Substitutions in a nanobody against a DNA repair methyltransferase

The target is methylated-DNA--[protein]-cysteine S-methyltransferase from unclassified Candidatus Micrarchaeota.

Target sequence: MAGEFEENVFSACAQIERGRVSTYMDIAKAIGRPGAARAVGNVLNKNRKKSVPCHRVVRSEGRVGGFAKGGRERQRMLGKEGIETRKGRIVDFGGRFRRLRCIFK

Starting nanobody binder, numbered sequentially: QVQLQESGGGSVQAGGSLTLSCAASGYISSRNLMGWFRQAPGKENEGVAAIIRKNDLGTYADSVKGRFTISRDNAKDTVYLRMNSLKPEDTAIYYCASLPLYVDDPDDPRYWGQGTQVTVSS

Predicted complex (target, then binder):
């Protein structure tokens, strides 16, 4: 059965608005699993659903990965939303990043 | 100005169930999460469950996972907390809240209900 963790990751990711980004670590924090950033990445990498905007979840400091790991595709998708990238990083990351609220300790 | 109204609290024996409801009296932004918090006597307020308004999927504190389910009714702007397998440790005042989804967006309003008592006896 699909785990509750996967569904929570998809739910949190789906709330990231067009033109904004979040990070794997902040998704993990938002779902109450602050140590699970790598597991969040694994879940999002397997995603096939168009309604889950995986391209809006990036690594720390706005890193979107290199060209060899789908970074080019992610950069293109971000660009369609007006989010410019250079050398695998989001331009004006501070203006694009939004931290999701976590109500758990 | 939106008001949140909790209902459904009461007393039950350990192992029992209760369902709390939270009705909103006006528009709540889709950019807010809805959540339940609780405060036991002498303890700090703690988050229990949260739901993002666009789907039925919830997130939960470890202490309630598998026992509590958060859900909402799109037609009534109402959020529910179904609490099964209740324990004395779940005794608290339960509060419904609407909080901005994004921590860094300062203008989104916050709303809190007045609380409803849940008492679980041995």
């Amino acid at each position: 059965m699909a785990g509750e963790f996967e569904e929570n990751v998809f739910s949190a990711c789906a709330q990231i608005e067009r033109g904004r980004v979040s990070t794997y670590m902040d998704i993990a924090k938002a779902i109450g699993r602050p140590g699970a950033a790598r597991a969040v990445g694994n879940v999002l990498n397997k995603n096939r659903k168009k309604s889950v905007p995986c391209h809006r979840v990036v690594r720390s400091e706005g890193r979107v990965g290199g060209f060899a790991k789908g970074g080019r595709e992610r950069q293109r998708m971000l660009g369609k939303e007006g989010i410019e990238t250079r050398k695998g990083r989001i331009v004006d990351f501070g203006g694009r990043f939004r931290r999701l609220r976590c109500i758990f300790k | 100005q939106v008001q949140l109204q909790e209902s459904g609290g009461g007393s039950v024996q350990a192992g029992g169930s209760l369902t709390l409801s939270c009705a909103a009296s006006g528009y709540i932004s889709s950019r807010n999460l809805m959540g339940w918090f609780r405060q036991a006597p002498g303890k700090e307020n703690e988050g229990v469950a949260a739901i993002i308004r666009k789907n039925d999927l919830g997130t939960y504190a470890d202490s309630v996972k598998g026992r509590f389910t958060i859900s909402r009714d799109n037609a009534k702007d109402t959020v529910y907390l179904r609490m099964n397998s209740l324990k004395p440790e779940d005794t608290a005042i339960y509060y419904c809240a609407s909080l901005p989804l994004y921590v860094d967006d300062p203008d989104d309003p916050r709303y809190w209900g007045q609380g409803t008592q849940v008492t679980v006896s041995s």

All structures and binding effects here are predicted by computation, not measured in a laboratory.

1. Q: Do the binder substitutions Asn55→Asp and Leu99→Pro bring about stronger predicted binding than the starting design, our first incumbent? A: No, predicted binding weakens. In the incumbent, Asn55 of CDR2 hydrogen-bonds to target Ser11, and Leu99 of CDR3 rests against target Arg101. The mutant cannot be placed reliably, so its contacts are unknown. Proline may distort CDR3, but either substitution could be responsible.

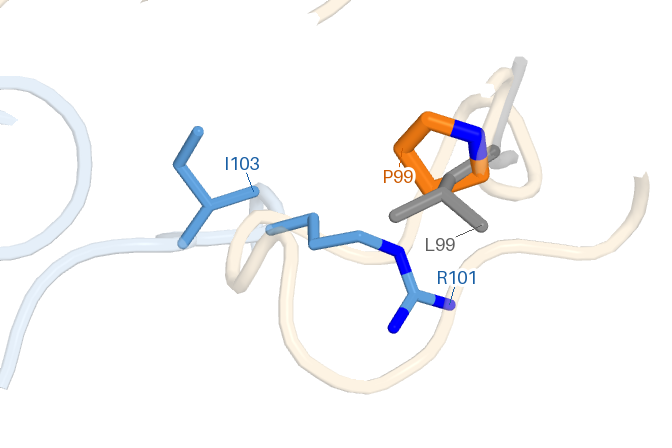
Leu99→Pro overlaid on the incumbent's pose near target Arg101 and Ile103, with the old side chain gray, the new one orange and target residues blue. Here and below, any dashes link polar atoms that lie close in one sampled model; the description keeps to bonds found in a majority of the models.

2. Q: Should the mutant with Ile52→Ser, Thr59→Glu and Leu101→Trp be considered a predicted downgrade? A: Yes, a downgrade, with no dependable pose. In the incumbent's CDR2, Ile52 touches target Ser11 and Gln15, and Thr59 touches target Asn8 and Phe104. In CDR3, Leu101 meets target Gln15 and Leu100 and pairs backbones with target Arg101. Serine offers less packing, glutamate adds charge and tryptophan may crowd the site, but these effects cannot be separated.

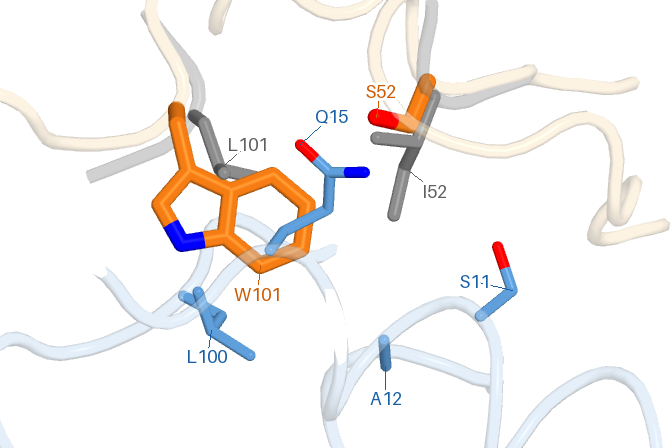
Leu101→Trp and Ile52→Ser overlaid on the incumbent's pose, with target Ser11, Ala12, Gln15 and Leu100.

3. Q: Do Arg31→Leu, Pro100→Leu and Leu101→Phe reduce the binder's predicted affinity? A: Yes, they reduce it, and the binding mode becomes uncertain. Leucine cannot reproduce the salt bridge from Arg31 of CDR1 to target Glu17. Replacing Pro100 may loosen the backbone that hydrogen-bonds to target Arg101, and binder position 101 again takes a bulky ring. Any of these could contribute.

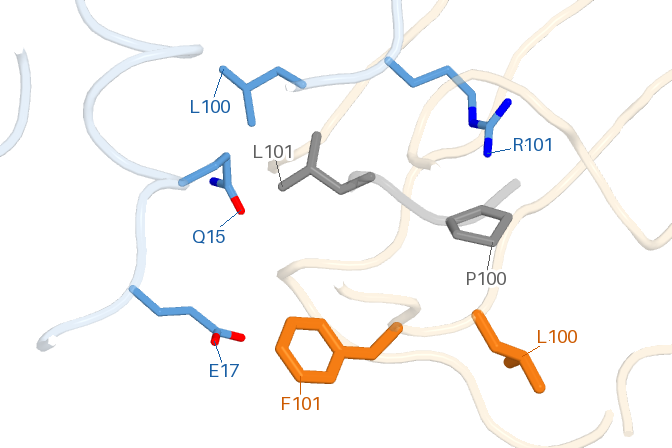
Leu101→Phe and Pro100→Leu overlaid on the incumbent's pose, with target Gln15, Glu17, Leu100 and Arg101.

4. Q: Does the Asn55→Phe mutant retain less predicted affinity than the incumbent? A: No, it retains about the same. The hydrogen bond to target Ser11 gives way to ring packing against target Ser11, Ala14 and Val52. The new nonpolar contact seems only to compensate for the lost bond, and the incumbent stays.

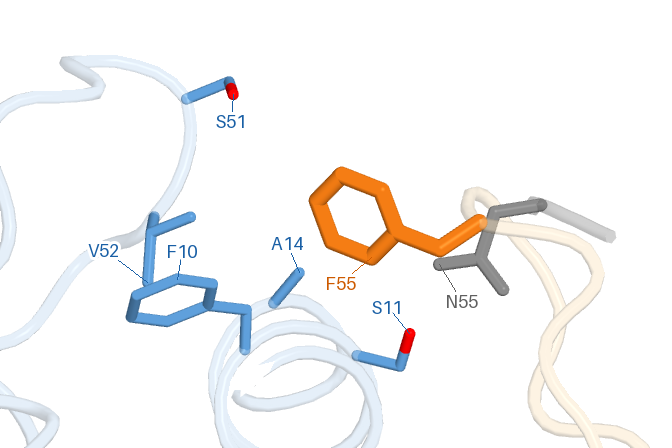
Asn55→Phe beside target Phe10, Ser11, Ala14, Ser51 and Val52.

5. Q: Do Leu57→Asn and Leu101→Asn bring about stronger predicted binding? A: No, it weakens, and no trustworthy pose emerges. Leu57 of CDR2 lies against target Glu7 and Ser11, and binder Leu101 against target Gln15 and Leu100. Asparagine is similar in size but polar, which suggests that at least one site needs hydrocarbon packing.

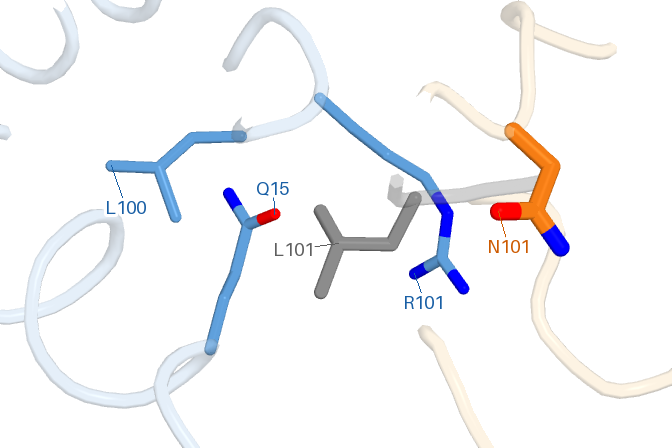
Leu101→Asn beside target Gln15, Leu100 and Arg101.

6. Q: Is the mutant combining Asn55→Phe with Val103→Glu a predicted downgrade? A: No, an upgrade, and it becomes the incumbent. Phe55 now contacts target Ala14 and Ser51. Like the valine, Glu103 of CDR3 pairs backbones with target Arg99 and lies against target Arg99 and Arg101. Framework Gly47 gains backbone pairing with target Ile103, which loses contact with binder Leu33. Since Phe55 alone is neutral, the glutamate appears to matter, at least in this pairing. Its charge plausibly suits the arginines, although no salt bridge appears.

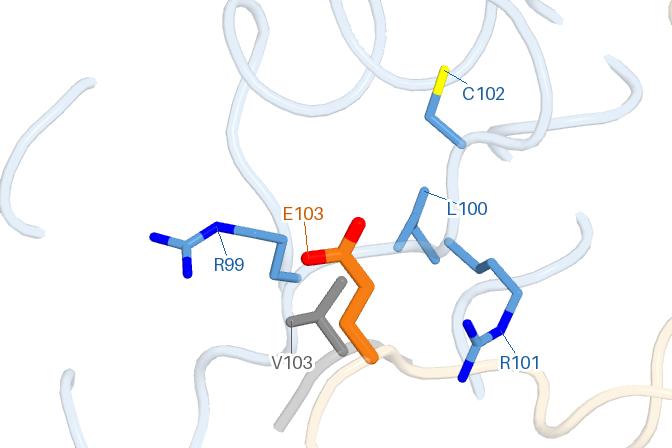
Val103→Glu beside target Arg99, Leu100, Arg101 and Cys102.

7. Q: Does Tyr102→Asp reduce predicted affinity? A: Yes, greatly, leaving no reliable pose. Tyr102 of CDR3 hydrogen-bonds to the backbone of target Glu17 and nestles among target Glu17, Arg98 and Leu100. Aspartate probably lacks the reach and surface to link these loops, and it would bring negative charge near that glutamate.

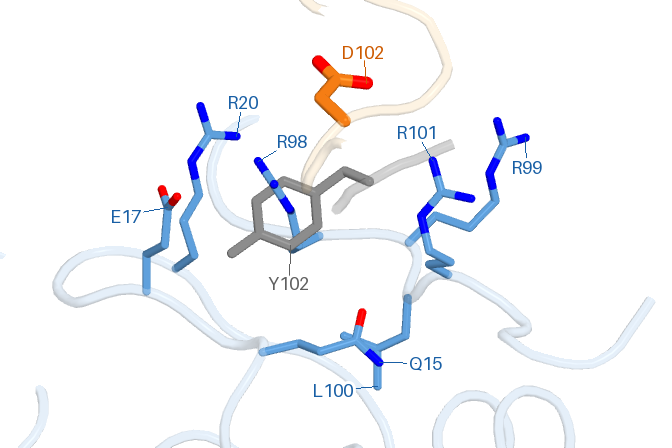
Tyr102→Asp with surrounding target residues including Glu17, Arg20, Arg98 and Leu100.

8. Q: Does the Asp56→Pro mutant retain less predicted affinity than the incumbent? A: No, it holds far more and takes over as incumbent. Neither residue at this CDR2 position touches the target consistently. However, neighboring Phe55 adds contacts with target Phe10, Ser11 and Val52, while binder Ala50 leaves target Ile103. Proline restricts the backbone, so it may hold the loop in a shape that seats the ring better.

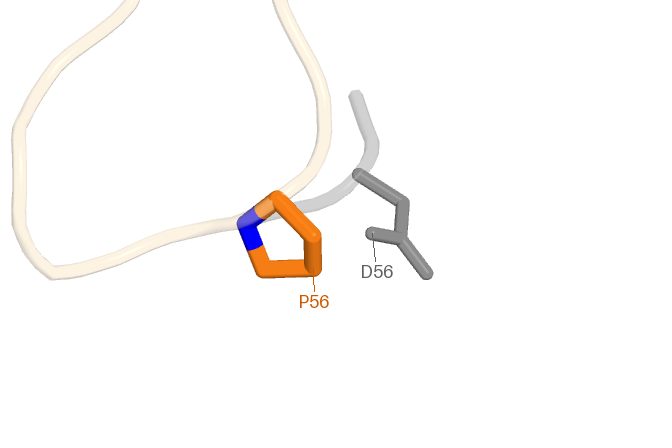
Asp56→Pro, with no target residue close enough to be drawn.

9. Q: Do Gly58→Glu, Tyr102→Leu and Arg110→Lys bring about stronger predicted binding? A: No, it weakens sharply, and the mutant's placement is unclear. Gly58 of CDR2 grazes target Glu7, Asn8 and Ser11, where glutamate could be crowded or repelled. Lysine preserves the positive charge that CDR3's Arg110 holds near target Arg101. Leucine lacks the ring and hydroxyl that Tyr102 presents to target Glu17. That loss is a likely cause, given mutant 7, but is not isolated here.

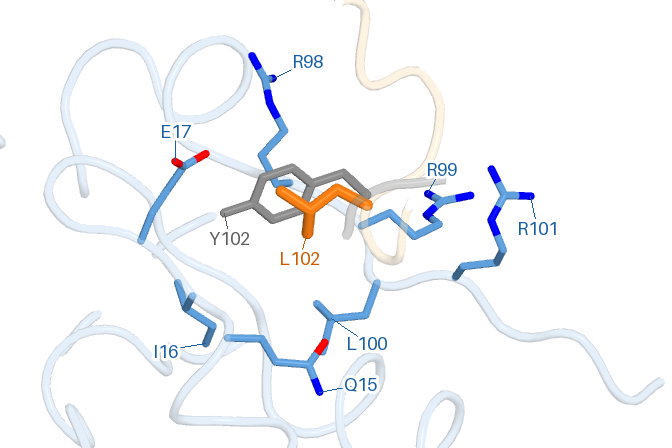
Tyr102→Leu with surrounding target residues including Gln15, Glu17, Arg98 and Leu100.

10. Q: Should the mutant with Phe55→Ala and Leu101→Ile count as a predicted downgrade? A: Yes, a downgrade. Alanine gives up the ring's whole patch of target Phe10, Ser11, Ala14, Ser51 and Val52. Ile101 keeps target Gln15 and the backbone pairing but loses target Glu17. Binder Glu103 gains a salt bridge to target Arg99, which does not rescue the mutant. The missing ring is the likelier cause, though unproven.

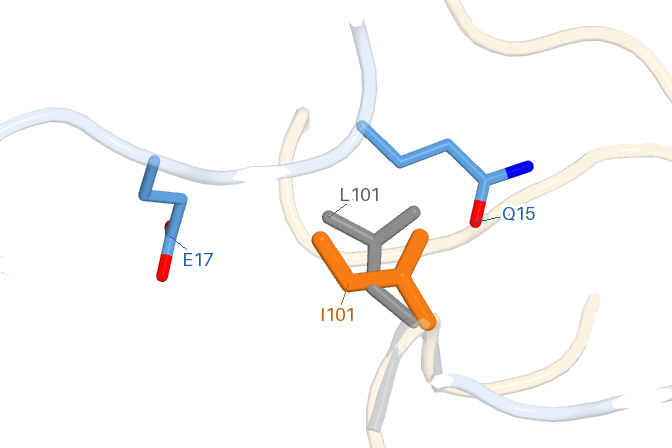
Leu101→Ile beside target Gln15 and Glu17.

11. Q: Do Ile28→Leu, Pro100→Gly and Glu103→Ser reduce predicted affinity? A: Yes, by a wide margin. Position 28 in CDR1 has no lasting target contact either way, and Gly100 keeps the backbone bond to target Arg101. Ser103 hydrogen-bonds to the backbone of target Arg99, but loses glutamate's packing on both arginines and its bond to the backbone of target Cys102. Farther off, framework Asp62 loses a salt bridge to target Arg33. Added flexibility and lost charge are both plausible causes.

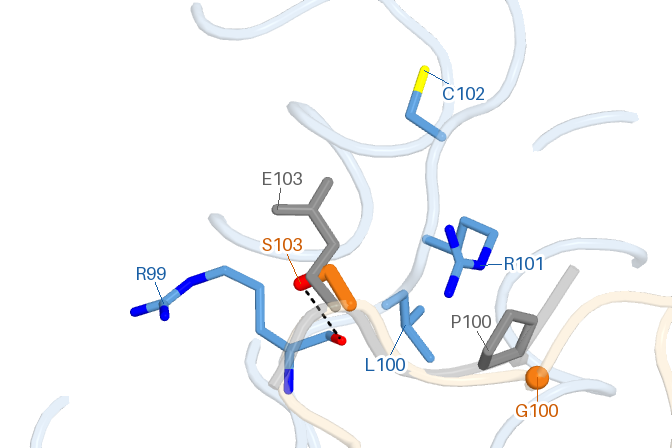
Glu103→Ser and Pro100→Gly beside target Arg99, Leu100, Arg101 and Cys102.

12. Q: Does the mutant with Ile52→Leu, Leu101→Val and Pro109→Lys retain less predicted affinity? A: No, it holds more and becomes the incumbent. Leu52 keeps isoleucine's contacts with target Ala14 and Gln15. Val101 keeps target Gln15 and the backbone pairing while releasing target Glu17. Position 109 in CDR3 makes no regular contact before or after. Binder Leu33 shifts from target Arg101 to Gln15, Leu57 reaches target Phe10, and Gly66 hydrogen-bonds to target Glu4. The binder may sit better against the helix, but this mutant cannot assign the credit.

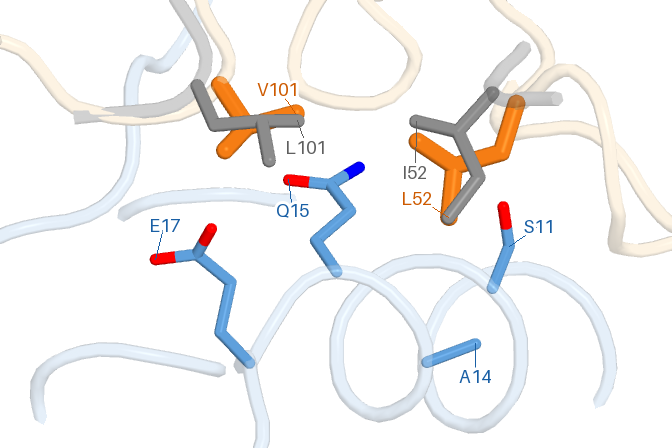
Leu101→Val and Ile52→Leu beside target Ser11, Ala14, Gln15 and Glu17.

13. Q: Does Val101→Leu bring about stronger predicted binding? A: No, it weakens greatly. Leucine keeps valine's contacts and adds target Leu100, yet binder Leu33, Leu52 and Phe55 lose target Gln15, Ala14 and Ser51, respectively. The longer side chain may nudge its neighbors off the target. This single reversal shows that valine matters in the present background.

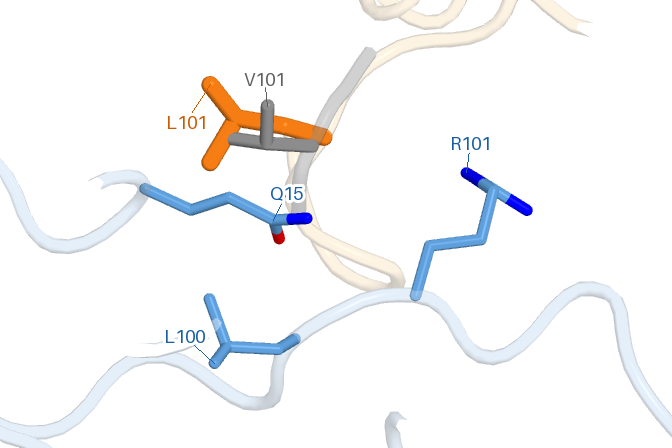
Val101→Leu beside target Gln15, Leu100 and Arg101.

14. Q: Is the mutant with Ser30→Asp, Phe55→Asn and Pro56→Asp a predicted downgrade? A: Yes, a downgrade. Positions 30, in CDR1, and 56 stay clear of the interface, while Asn55 only brushes target Ala14 in place of the ring's broad contact. Binder Leu57 also slips from target Glu7 toward Ser11. The result fits Phe55 and Pro56 working together, although Asp30 could contribute.

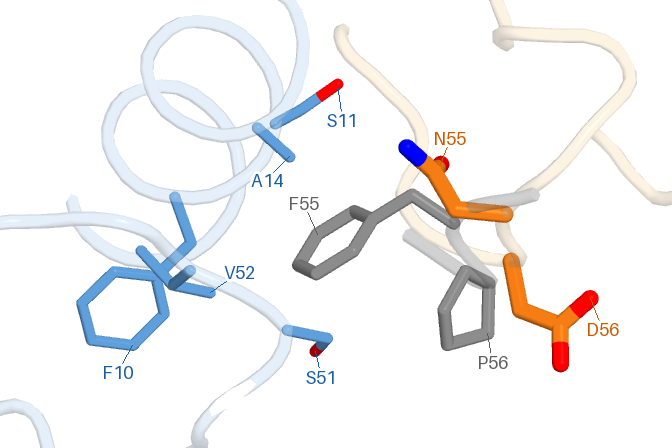
Phe55→Asn and Pro56→Asp with target Phe10, Ser11, Ala14, Ser51 and Val52.

15. Q: Does Leu57→Lys reduce predicted affinity? A: Yes, substantially. Lysine keeps the backbone hydrogen bond to target Ser11 but loses leucine's packing against target Glu7 and Phe10, and it forms no salt bridge with that glutamate. Binder Leu33, Phe55 and Thr59 also shed contacts. Despite the nearby acid, this site seems to prefer a nonpolar side chain, consistent with mutant 5.

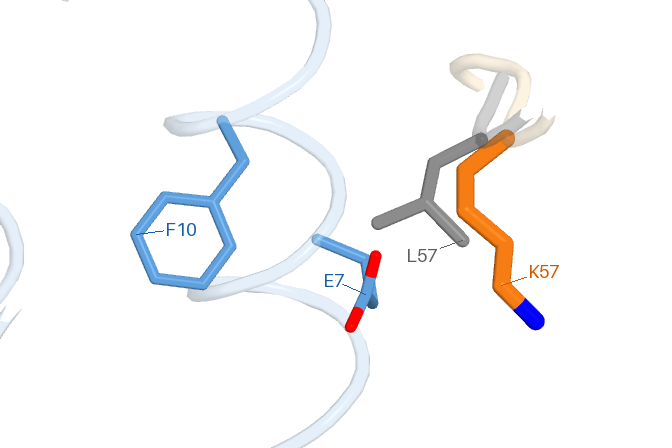
Leu57→Lys beside target Glu7 and Phe10.

16. Q: Does the mutant with Val101→Leu and Glu103→Ser retain less predicted affinity? A: Yes, far less. Both positions keep their backbone pairing, and Leu101 still touches target Gln15, but binder Leu33 again loses that residue. Ser103 trades packing on target Arg99 for another hydrogen bond to its backbone. Val101→Leu is very costly alone, so serine's share is unclear.

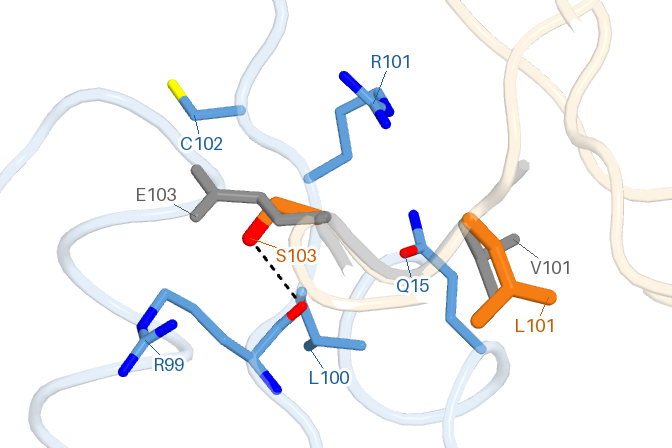
Glu103→Ser and Val101→Leu beside target Gln15, Arg99, Leu100, Arg101 and Cys102.

The best design overall is mutant 12, which has a confidently modelled interface and is predicted to bind far better than the start. It carries Ile52→Leu, Asn55→Phe, Asp56→Pro, Leu101→Val, Val103→Glu and Pro109→Lys.

Final binder sequence: QVQLQESGGGSVQAGGSLTLSCAASGYISSRNLMGWFRQAPGKENEGVAAILRKFPLGTYADSVKGRFTISRDNAKDTVYLRMNSLKPEDTAIYYCASLPVYEDDPDDKRYWGQGTQVTVSS

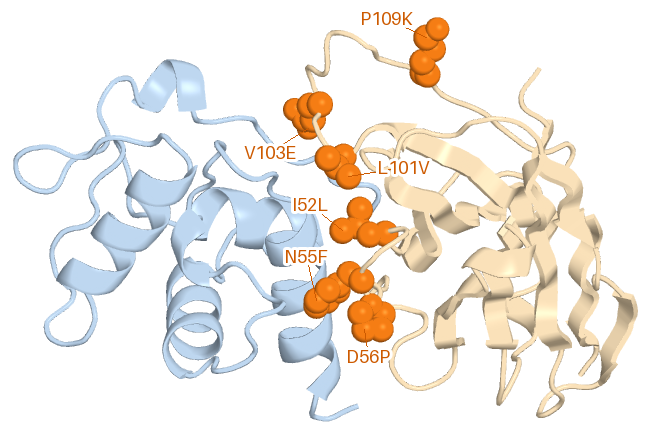
The final complex, with the target pale blue, the binder pale orange and side chains that differ from the start as orange spheres.

Against the target's helix from Glu7 to Gln15, the predictions favor nonpolar packing from CDR2: an aromatic ring at binder position 55, supported by proline at 56, and leucine at 57, with leucine or isoleucine serving at 52. Along the target's Arg98 to Arg101 stretch, they favor backbone pairing from CDR3, with compact valine at binder position 101, tyrosine at 102 and probably glutamate at 103. The modelled interface also uses salt bridges from binder Arg31, Glu44, Asp62 and Asp108 to target Glu17, Lys105, Arg33 and Arg101, respectively, and framework packing on target Ile103 and Phe104, none of which is tested alone.

In the binder, the predictions argue most clearly against aspartate at 102, lysine at 57 and a return to leucine at 101. On evidence from combined substitutions only, they also discourage bulky or polar residues at 101, replacing Pro100, shortening Glu103 and removing the ring at 55.